The target is the Activator of Hsp90 ATPase homologue 1/2-like C-terminal domain-containing protein from Pseudoclavibacter.

Target sequence: MFTPSIDISVRIKAPAELIWQALVDEDLRELWWADSEFKTKRGAKITARSLRPGKKKPRITTGNITKIDAPEELHFTWKTKSGDFETDVVLIVVQQKDKKSKVRVLEQGFPRGDYAEIHVAKYRDGWREHLLQLQELFEDGPGRKLATNSLKNA

Starting minibinder sequence: MRFSQNEVRSPAELAQDERYIRVFRKMTEKARDRGDRAGMRLLLAEFLSLRPPPQVVAELLRIARELA

This is the structural model for those sequences.
């Protein structure tokens, strides 16, 4: 029996260091991963809130950062407040050329069964949306300039 | 991030507008707190460069004036 997982990627025309800065700078992160809250420190709590169509309250997902390998990898646990299972997420930034990078999200640990497959699809859509917003921030927005400024002030 | 050229803005587009304005305020306040006047001007120029809708432009300019 196969265990569901998420493995999605986007390519972004920016150096990995600048993309990483958009992850660790809380203000820049708001532009692509809205309503996420965390410090980039091992052991720190990470929380995200997402609106759900037809629901009165947002879905709250929380976890703890288990590993940081700047500027390439962020590892964290991930569980909805009402859920019965916890997953592991790895967000990976890999520089492929001087001004081109790949950003990948891996999520594993979903339980088996039809229930998990429905939730996996929703979680995958959410990560895809965030990754597409991150791509747009750099390719069609001010991401490179804002991240460069942020890095200089770090 | 790109702004739609549509004159009628959807609820999702309005939420994006509010988020954009909020981030501008936060970043500009931090630059002000550092005494970084050049940084404040850079931020305004960058946020305006996407040609956001007129109501967003008005808010960015108001915030920039308020924090000056």
């Amino acid at each position: 029996m196969f265990t569901p997982s998420i493995d999605i990627s986007v390519r972004i025309k920016a150096p990995a260091e600048l993309i990483w800065q958009a992850l660790v700078d809380e203000d820049l992160r708001e532009l692509w991963w809205a309503d996420s809250e965390f410090k980039t420190k091992r052991g720190a709590k990470i929380t995200a809130r997402s609106l759900r169509p037809g629901k009165k309250k947002p879905r709250i997902t929380t976890g703890n950062i288990t590993k940081i390998d700047a500027p390439e990898e962020l590892h964290f646990t991930w569980k909805t407040k009402s859920g019965d299972f916890e997953t592991d997420v790895v967000l990976i930034v890999v520089q492929q050329k001087d001004k081109k990078s790949k950003v990948r999200v891996l999520e594993q640990g979903f339980p088996r069964g039809d229930y998990a497959e429905i939730h996996v699809a929703k979680y995958r859509d959410g990560w895809r949306e965030h990754l597409l917003q991150l791509q747009e921030l750099f390719e069609d927005g001010p991401g490179r300039k804002l991240a460069t400024n942020s890095l200089k002030n770090a | 991030m790109r702004f739609s050229q549509n004159e009628v803005r959807s609820p999702a587009e309005l939420a994006q507008d509010e988020r954009y304005i909020r981030v501008f305020r936060k970043m500009t306040e931090k630059a002000r707190d550092r005494g970084d006047r050049a940084g404040m001007r850079l931020l305004l120029a960058e946020f305006l460069s996407l040609r956001p809708p007129p109501q967003v432009v008005a808010e960015l300019l108001r915030i920039a004036r308020e924090l000056a």

All structures and outcomes described here come from model predictions rather than experiments.

Round 1. With arginine 19 changed to histidine and phenylalanine 47 to valine, does the binder become less sticky toward the target?

Prediction: Yes, it is expected to be far less sticky, and the starting design remains the incumbent, the best so far. Before the edits, Arg19 in binder helix 1 rests against target Glu30 and Ala34, and Phe47 in helix 2 meets target Leu146. The variant cannot be placed reliably on the target. Both replacements are shorter and may fall short of those partners, but their effects cannot be separated.

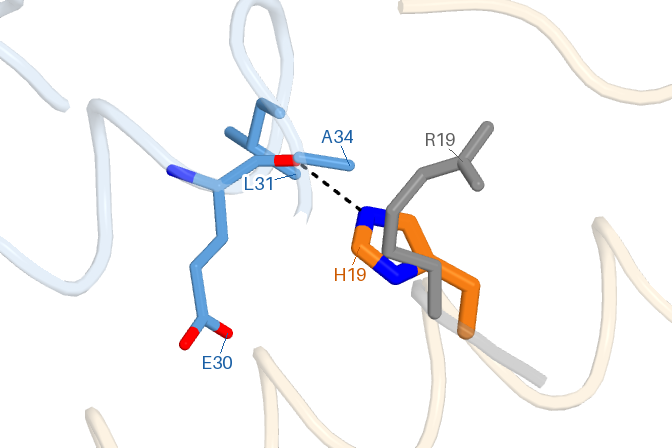
Binder arginine 19 to histidine, with the old side chain gray, the new one orange, and target Glu30, Leu31 and Ala34 blue. Throughout, dashed lines are the polar contacts of just the one model drawn; a bond that most other predictions lack is treated as absent in the text.

Round 2. Following the edit of lysine 26 to arginine, how does the binder compare with the incumbent?

Prediction: It is modelled to bind far better and becomes the incumbent. Lys26 in binder helix 1 only grazes target Asp27, whereas Arg26 forms a salt bridge with it. Binder Lys30 also gains a bridge to target Glu26. Since the charge is unchanged, the benefit probably comes from arginine's longer reach and its broad guanidinium group, which pairs well with a carboxylate.

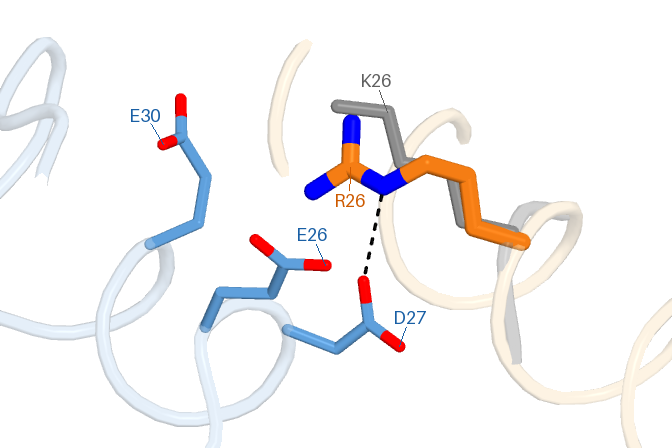
Binder lysine 26 to arginine, with target Glu26, Asp27 and Glu30.

Round 3. Does changing tyrosine 20 to arginine and methionine 27 to arginine make a better or a worse binder?

Prediction: A far worse binder is expected, so both edits are dropped. In the incumbent's helix 1, Tyr20 brushes target Leu31, and Met27 lies against target Asp27 and Leu28. No dependable pose emerges for the variant. Despite the acidic residues nearby, charged groups may be poorly suited to sites beside these leucines.

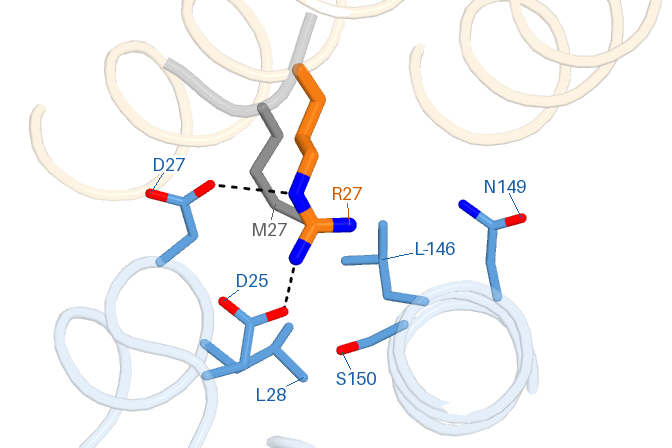
Binder methionine 27 to arginine, with target Asp25, Asp27, Leu28, Leu146, Asn149 and Ser150.

Round 4. Evaluate valine 23 to threonine with leucine 42 to histidine: better binder, worse binder, or equivalent?

Prediction: Much worse, and the incumbent stays. Val23 in binder helix 1 nestles among target Asp27, Glu30 and Leu31, while Leu42 in helix 2 touches target Asn149. Threonine keeps valine's shape but trades a methyl for a hydroxyl, and histidine also adds polarity. Either could be costly to bury, though the variant's placement is too uncertain to tell.

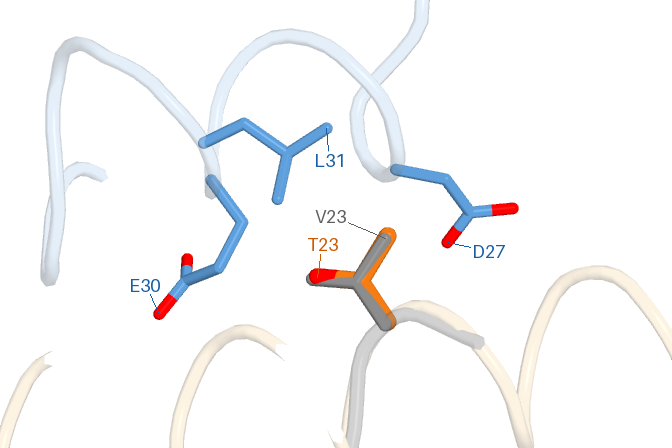
Binder valine 23 to threonine, with target Asp27, Glu30 and Leu31.

Round 5. With arginine 34 changed to alanine, does the binder lose some of its grip?

Prediction: Yes, its computed grip is far weaker, and the edit is discarded. Arg34 in binder helix 1 lies against target Asn153 and hydrogen-bonds to it. Alanine keeps no lasting contact, and the bridge from binder Lys30 to target Glu26 also disappears. In this setting, the long polar side chain appears to help secure the end of the helix.

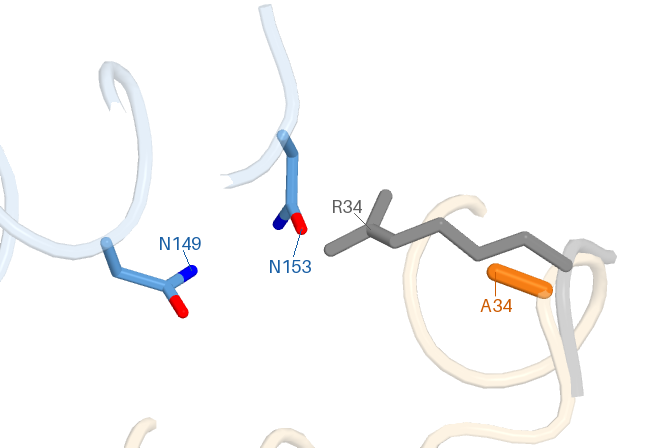
Binder arginine 34 to alanine, with target Asn149 and Asn153.

Round 6. After valine 23 to tryptophan and arginine 34 to glutamine, how does the binder compare with the incumbent?

Prediction: It is expected to bind far worse, and neither edit is kept. Binder Trp23 gives up valine's contacts with target Asp27 and Glu30, hydrogen-bonds to the backbone of target Leu31, and presses against Leu31, Glu136, Leu137 and Pro142. Binder Gln34 loses target Asn153. The binder shifts, its Arg19 leaving target Glu30 and Ala34 for a salt bridge with Glu136. The bulky ring may force this move, and the new contacts evidently do not compensate.

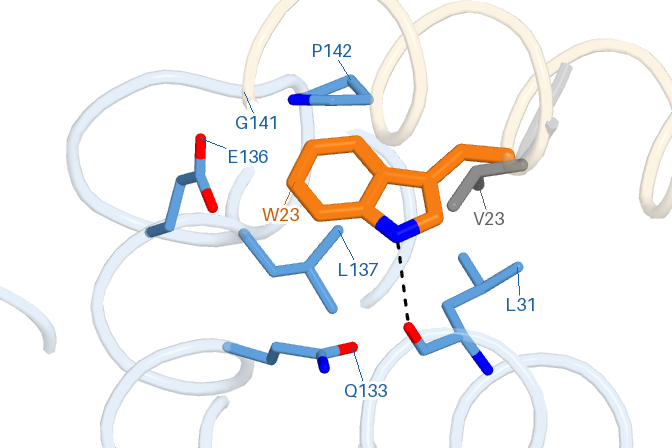
Binder valine 23 to tryptophan, with the old binder overlaid on the new pose beside target Leu31, Gln133, Glu136, Leu137, Gly141 and Pro142.

Round 7. Would arginine 22 to alanine with leucine 42 to arginine turn this into a better or a worse binder?

Prediction: A much worse one, leaving the incumbent in place. Ala22 in binder helix 1 cannot make arginine's salt bridge to target Glu30. Binder Arg42 loses leucine's contact with target Asn149 and finds no stable partner. Either loss could account for the decline.

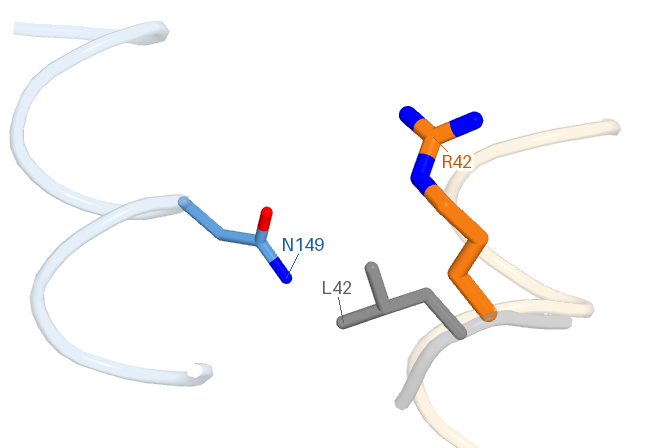
Binder leucine 42 to arginine, with target Asn149.

Round 8. Evaluate tyrosine 20 to leucine: better binder, worse binder, or equivalent?

Prediction: Roughly equivalent, so the incumbent keeps its tyrosine. Binder Tyr20 only skims target Leu31, and leucine makes no persistent contact. The ring and its hydroxyl seem to contribute little here.

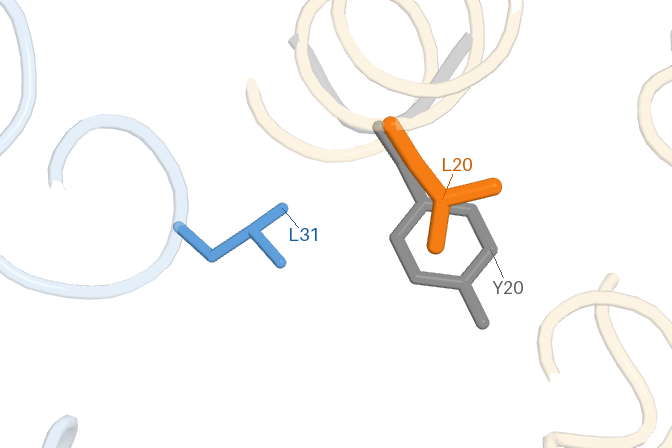
Binder tyrosine 20 to leucine, with target Leu31.

Round 9. With arginine 19 changed to phenylalanine and arginine 22 to lysine, is the binder less sticky?

Prediction: Yes, it is modelled as far less sticky, and both arginines stay. In the incumbent they converge on target Glu30, Arg19 by packing and Arg22 through a salt bridge. The variant has no trustworthy pose. Phenylalanine removes a positive charge and lysine shortens the reach of another, plausibly spoiling the match to this acidic patch.

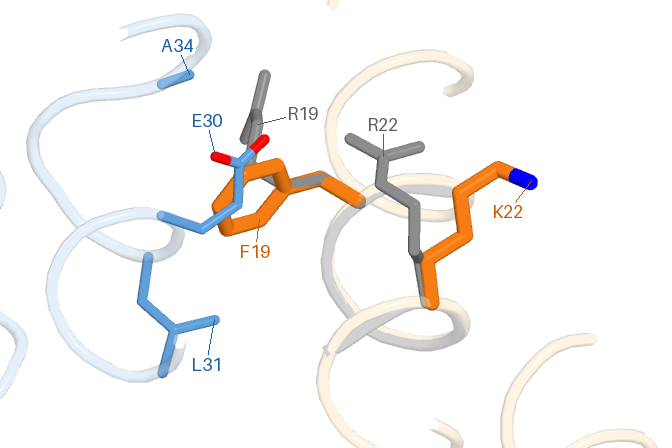
Binder arginine 19 to phenylalanine and arginine 22 to lysine, overlaid on the earlier pose beside target Glu30, Leu31 and Ala34.

Round 10. Following methionine 27 to tyrosine and leucine 43 to asparagine, how does the binder stand against the incumbent?

Prediction: Its computed binding is far worse, and the edits are set aside. Binder Met27 fits against target Asp27 and Leu28, while Leu43 in binder helix 2 lightly touches target Leu146 and Asn149. The variant cannot be positioned with confidence. A rigid ring may not fit where flexible methionine does, or asparagine may destabilize helix 2.

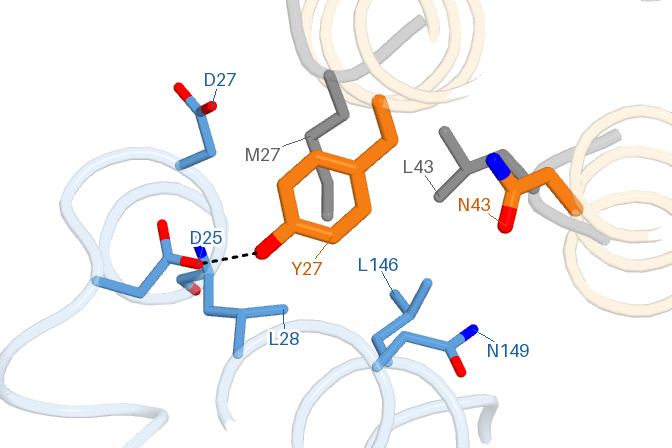
Binder methionine 27 to tyrosine and leucine 43 to asparagine, with target Asp25, Asp27, Leu28, Leu146 and Asn149.

Round 11. Does arginine 34 to alanine, together with leucine 50 to alanine, give a better or a worse binder?

Prediction: Neither; it stays comparable, and the incumbent holds. Binder Ala34 loses target Asn153, while Ala50 in helix 2 keeps target Gly141 but loses Pro142. Binder Tyr20 now meets that proline, and binder Glu46 trades its salt bridge with target Lys145 for a hydrogen bond to Asn149. Binder Lys30 and Leu42 lose target Glu26 and Asn149, respectively. Since Ala34 alone fares badly, Ala50 appears to offset it, although the contacts do not clearly show how.

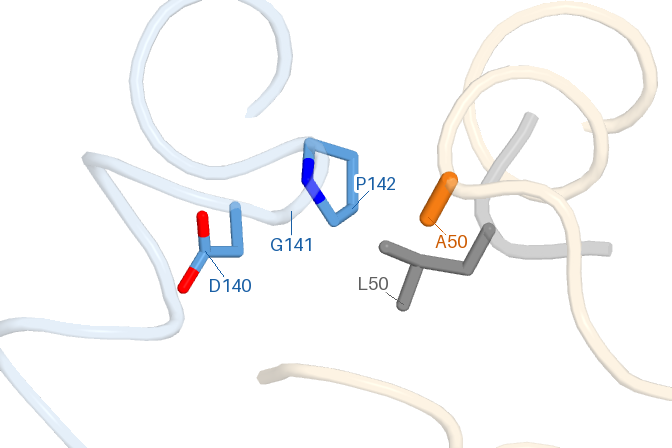
Binder leucine 50 to alanine, with target Asp140, Gly141 and Pro142.

Round 12. Evaluate arginine 2 to histidine with arginine 34 to methionine: better binder, worse binder, or equivalent?

Prediction: Far worse, so neither edit carries forward. Arg2, in the binder's opening loop, leans on target Glu136 and forms a salt bridge with Asp140. Histidine, shorter and mostly neutral, scarcely reaches either. Binder Met34 fails to hold target Asn153, and binder Leu42 and Glu46 lose target Asn149 and Leu146, respectively. The lost polar contacts are a likely cause.

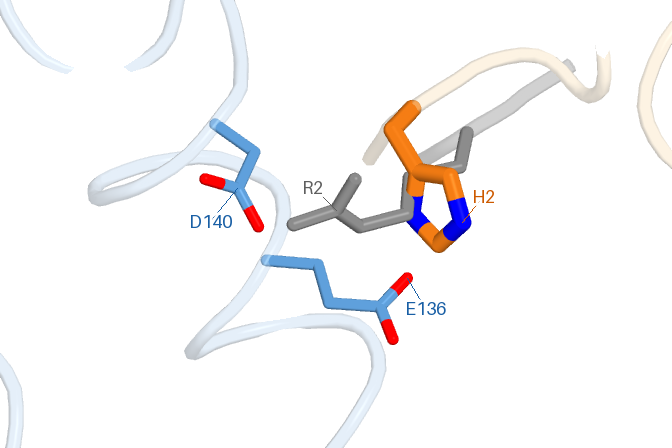
Binder arginine 2 to histidine, with target Glu136 and Asp140.

Round 13. With arginine 2 changed to histidine and aspartate 36 to leucine, does the binder cling less well?

Prediction: Yes, it is expected to cling far less well, and the incumbent stands. Asp36, in a binder loop, has only glancing contact with target Asn153, and the variant yields no reliable pose. Losing the bridge from binder Arg2 to target Asp140 is again a suspect, but neither histidine variant isolates it.

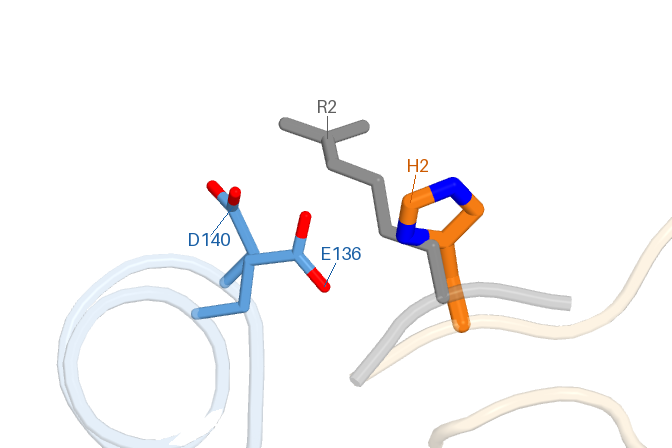
Binder arginine 2 to histidine, beside target Glu136 and Asp140.

Round 14. Following lysine 30 to arginine and leucine 50 to alanine, how does the binder compare with the incumbent?

Prediction: It is modelled to bind better, and both edits join Arg26 in the new incumbent. In binder helix 1, Lys30 bridges to target Glu26 and Asp27, whereas Arg30 bridges to Asp25 and Asp27. Binder Arg26 also settles against target Asp27. Binder Ala50 barely reaches target Pro142, and binder Leu42 loosens from target Asn149. Arginine may suit the acidic cluster better, though round 11 suggests that Ala50 could also contribute.

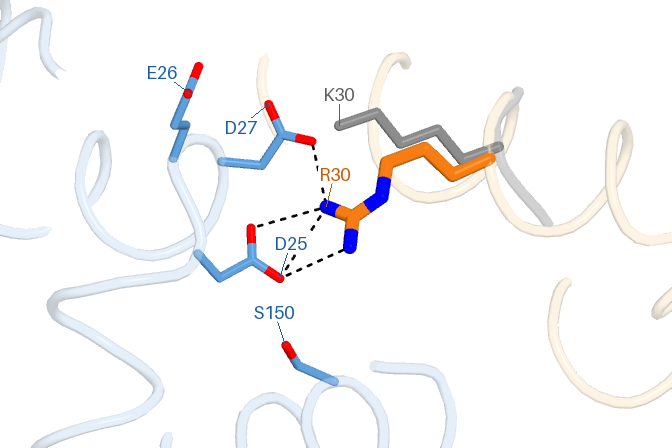
Binder lysine 30 to arginine, with target Asp25, Glu26, Asp27 and Ser150.

Round 15. Do tyrosine 20 to phenylalanine and glutamate 46 to isoleucine make this a better or a worse binder?

Prediction: A better binder, which takes over as incumbent. Binder Phe20 remains marginal, just brushing target Leu31. Ile46 in binder helix 2 gives up the salt bridge to target Lys145 but still rests against Lys145 and Leu146, and adds Pro142. Binder Met1 leaves target Leu31 for Leu137, and its backbone gains hydrogen bonds to target Leu137 and Asp140. Isoleucine plausibly suits its largely nonpolar surroundings, but neither edit is tested alone.

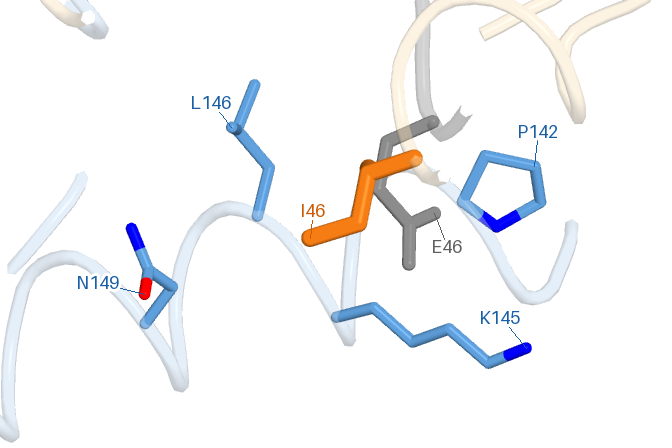
Binder glutamate 46 to isoleucine, with target Pro142, Lys145, Leu146 and Asn149.

Round 16. Evaluate valine 23 to methionine with leucine 42 to phenylalanine: better binder, worse binder, or equivalent?

Prediction: Much worse, and both edits are dropped. Binder Val23 sits among target Asp27, Glu30 and Leu31, while binder Leu42 hardly touches target Asn149. The larger replacements may crowd the interface, though no convincing pose is available to show it.

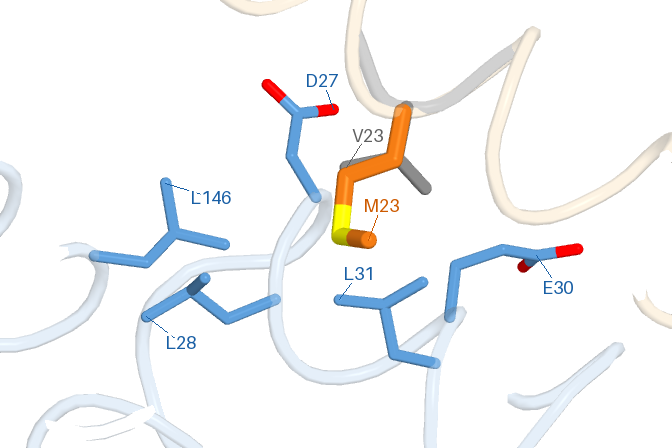
Binder valine 23 to methionine, overlaid on the earlier pose beside target Asp27, Leu28, Glu30, Leu31 and Leu146.

Round 17. With arginine 2 changed to asparagine and leucine 43 to tryptophan, does the binder become less sticky?

Prediction: Yes, far less sticky as modelled, so the incumbent remains. Binder Asn2 loses arginine's hold on target Glu136, Glu139 and Asp140. Binder Trp43 meets target Leu18, Gln21 and Leu28, where leucine only grazes Leu146 and Asn149. The binder shifts, and its Met1 loses backbone hydrogen bonds to target Glu136 and Leu137. A loosened loop and a bulky ring may together displace it.

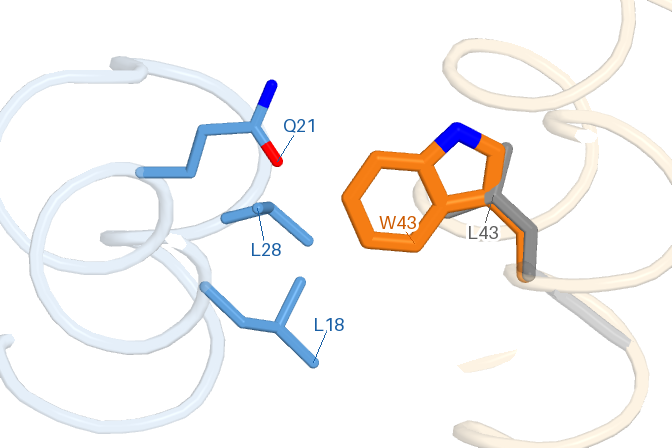
Binder leucine 43 to tryptophan, with the old binder overlaid on the new pose beside target Leu18, Gln21 and Leu28.

Round 18. After arginine 2 to alanine and arginine 30 to tryptophan, how does the binder compare with the incumbent?

Prediction: It is expected to bind far worse, and the incumbent is unchanged. The salt bridges from binder Arg2 to target Asp140 and from binder Arg30 to target Asp27 vanish. The binder adopts a different pose, its Trp30 lying against target Glu17 and Leu18. That packing seems a poor substitute for the charge pairs.

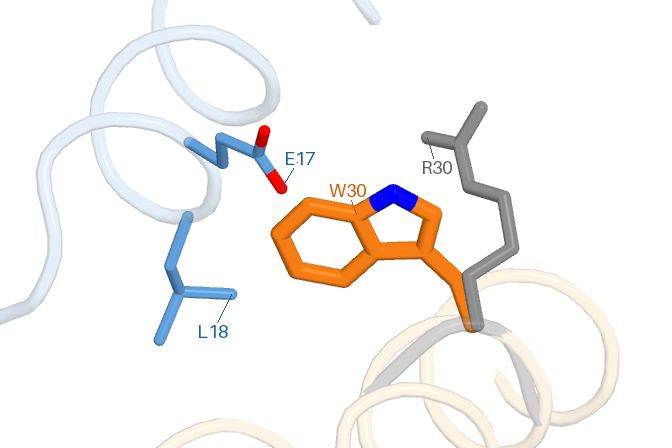
Binder arginine 30 to tryptophan, with the old binder overlaid on the new pose beside target Glu17 and Leu18.

The best design overall comes from round 15 and is predicted to bind far better than the start, with a confidently modelled interface. It carries tyrosine 20 to phenylalanine, lysine 26 to arginine, lysine 30 to arginine, glutamate 46 to isoleucine and leucine 50 to alanine.

Final sequence: MRFSQNEVRSPAELAQDERFIRVFRRMTERARDRGDRAGMRLLLAIFLSARPPPQVVAELLRIARELA

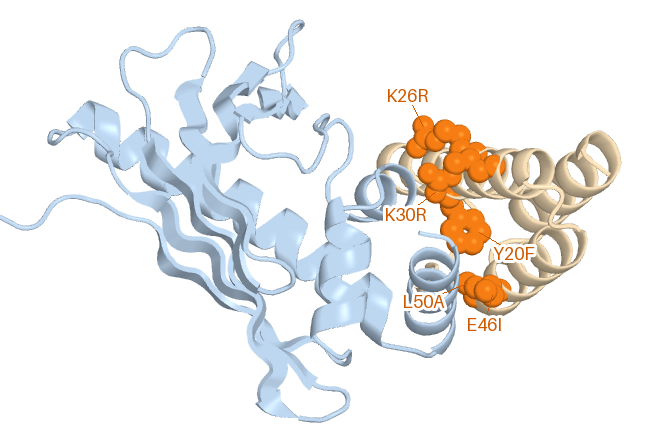
The final complex, with the target pale blue, the binder pale orange, and side chains that differ from the start as orange spheres.

Against this target, the predictions favor arginines along binder helix 1: Arg19 and Arg22 at target Glu30, Arg26 and Arg30 at target Asp27. Arg26 has the clearest support. Between them, the binder does best with compact Val23 and flexible Met27 beside target Leu31 and Leu28. On helix 2, the favored side chains are nonpolar, with Ile46, Phe47 and a small Ala50 covering target Pro142 and Leu146. At the edges, the binder's Met1 backbone and Arg2 hold the target stretch from Glu136 to Asp140, while binder Arg34 reaches target Asn153, though its loss is tolerated alongside Ala50.

The predictions disfavor bulkier or more polar residues at binder positions 23, 27, 42 and 43, and removal of the salt-bridging arginines. These cautions rest on paired edits, so the cost at any one position remains uncertain.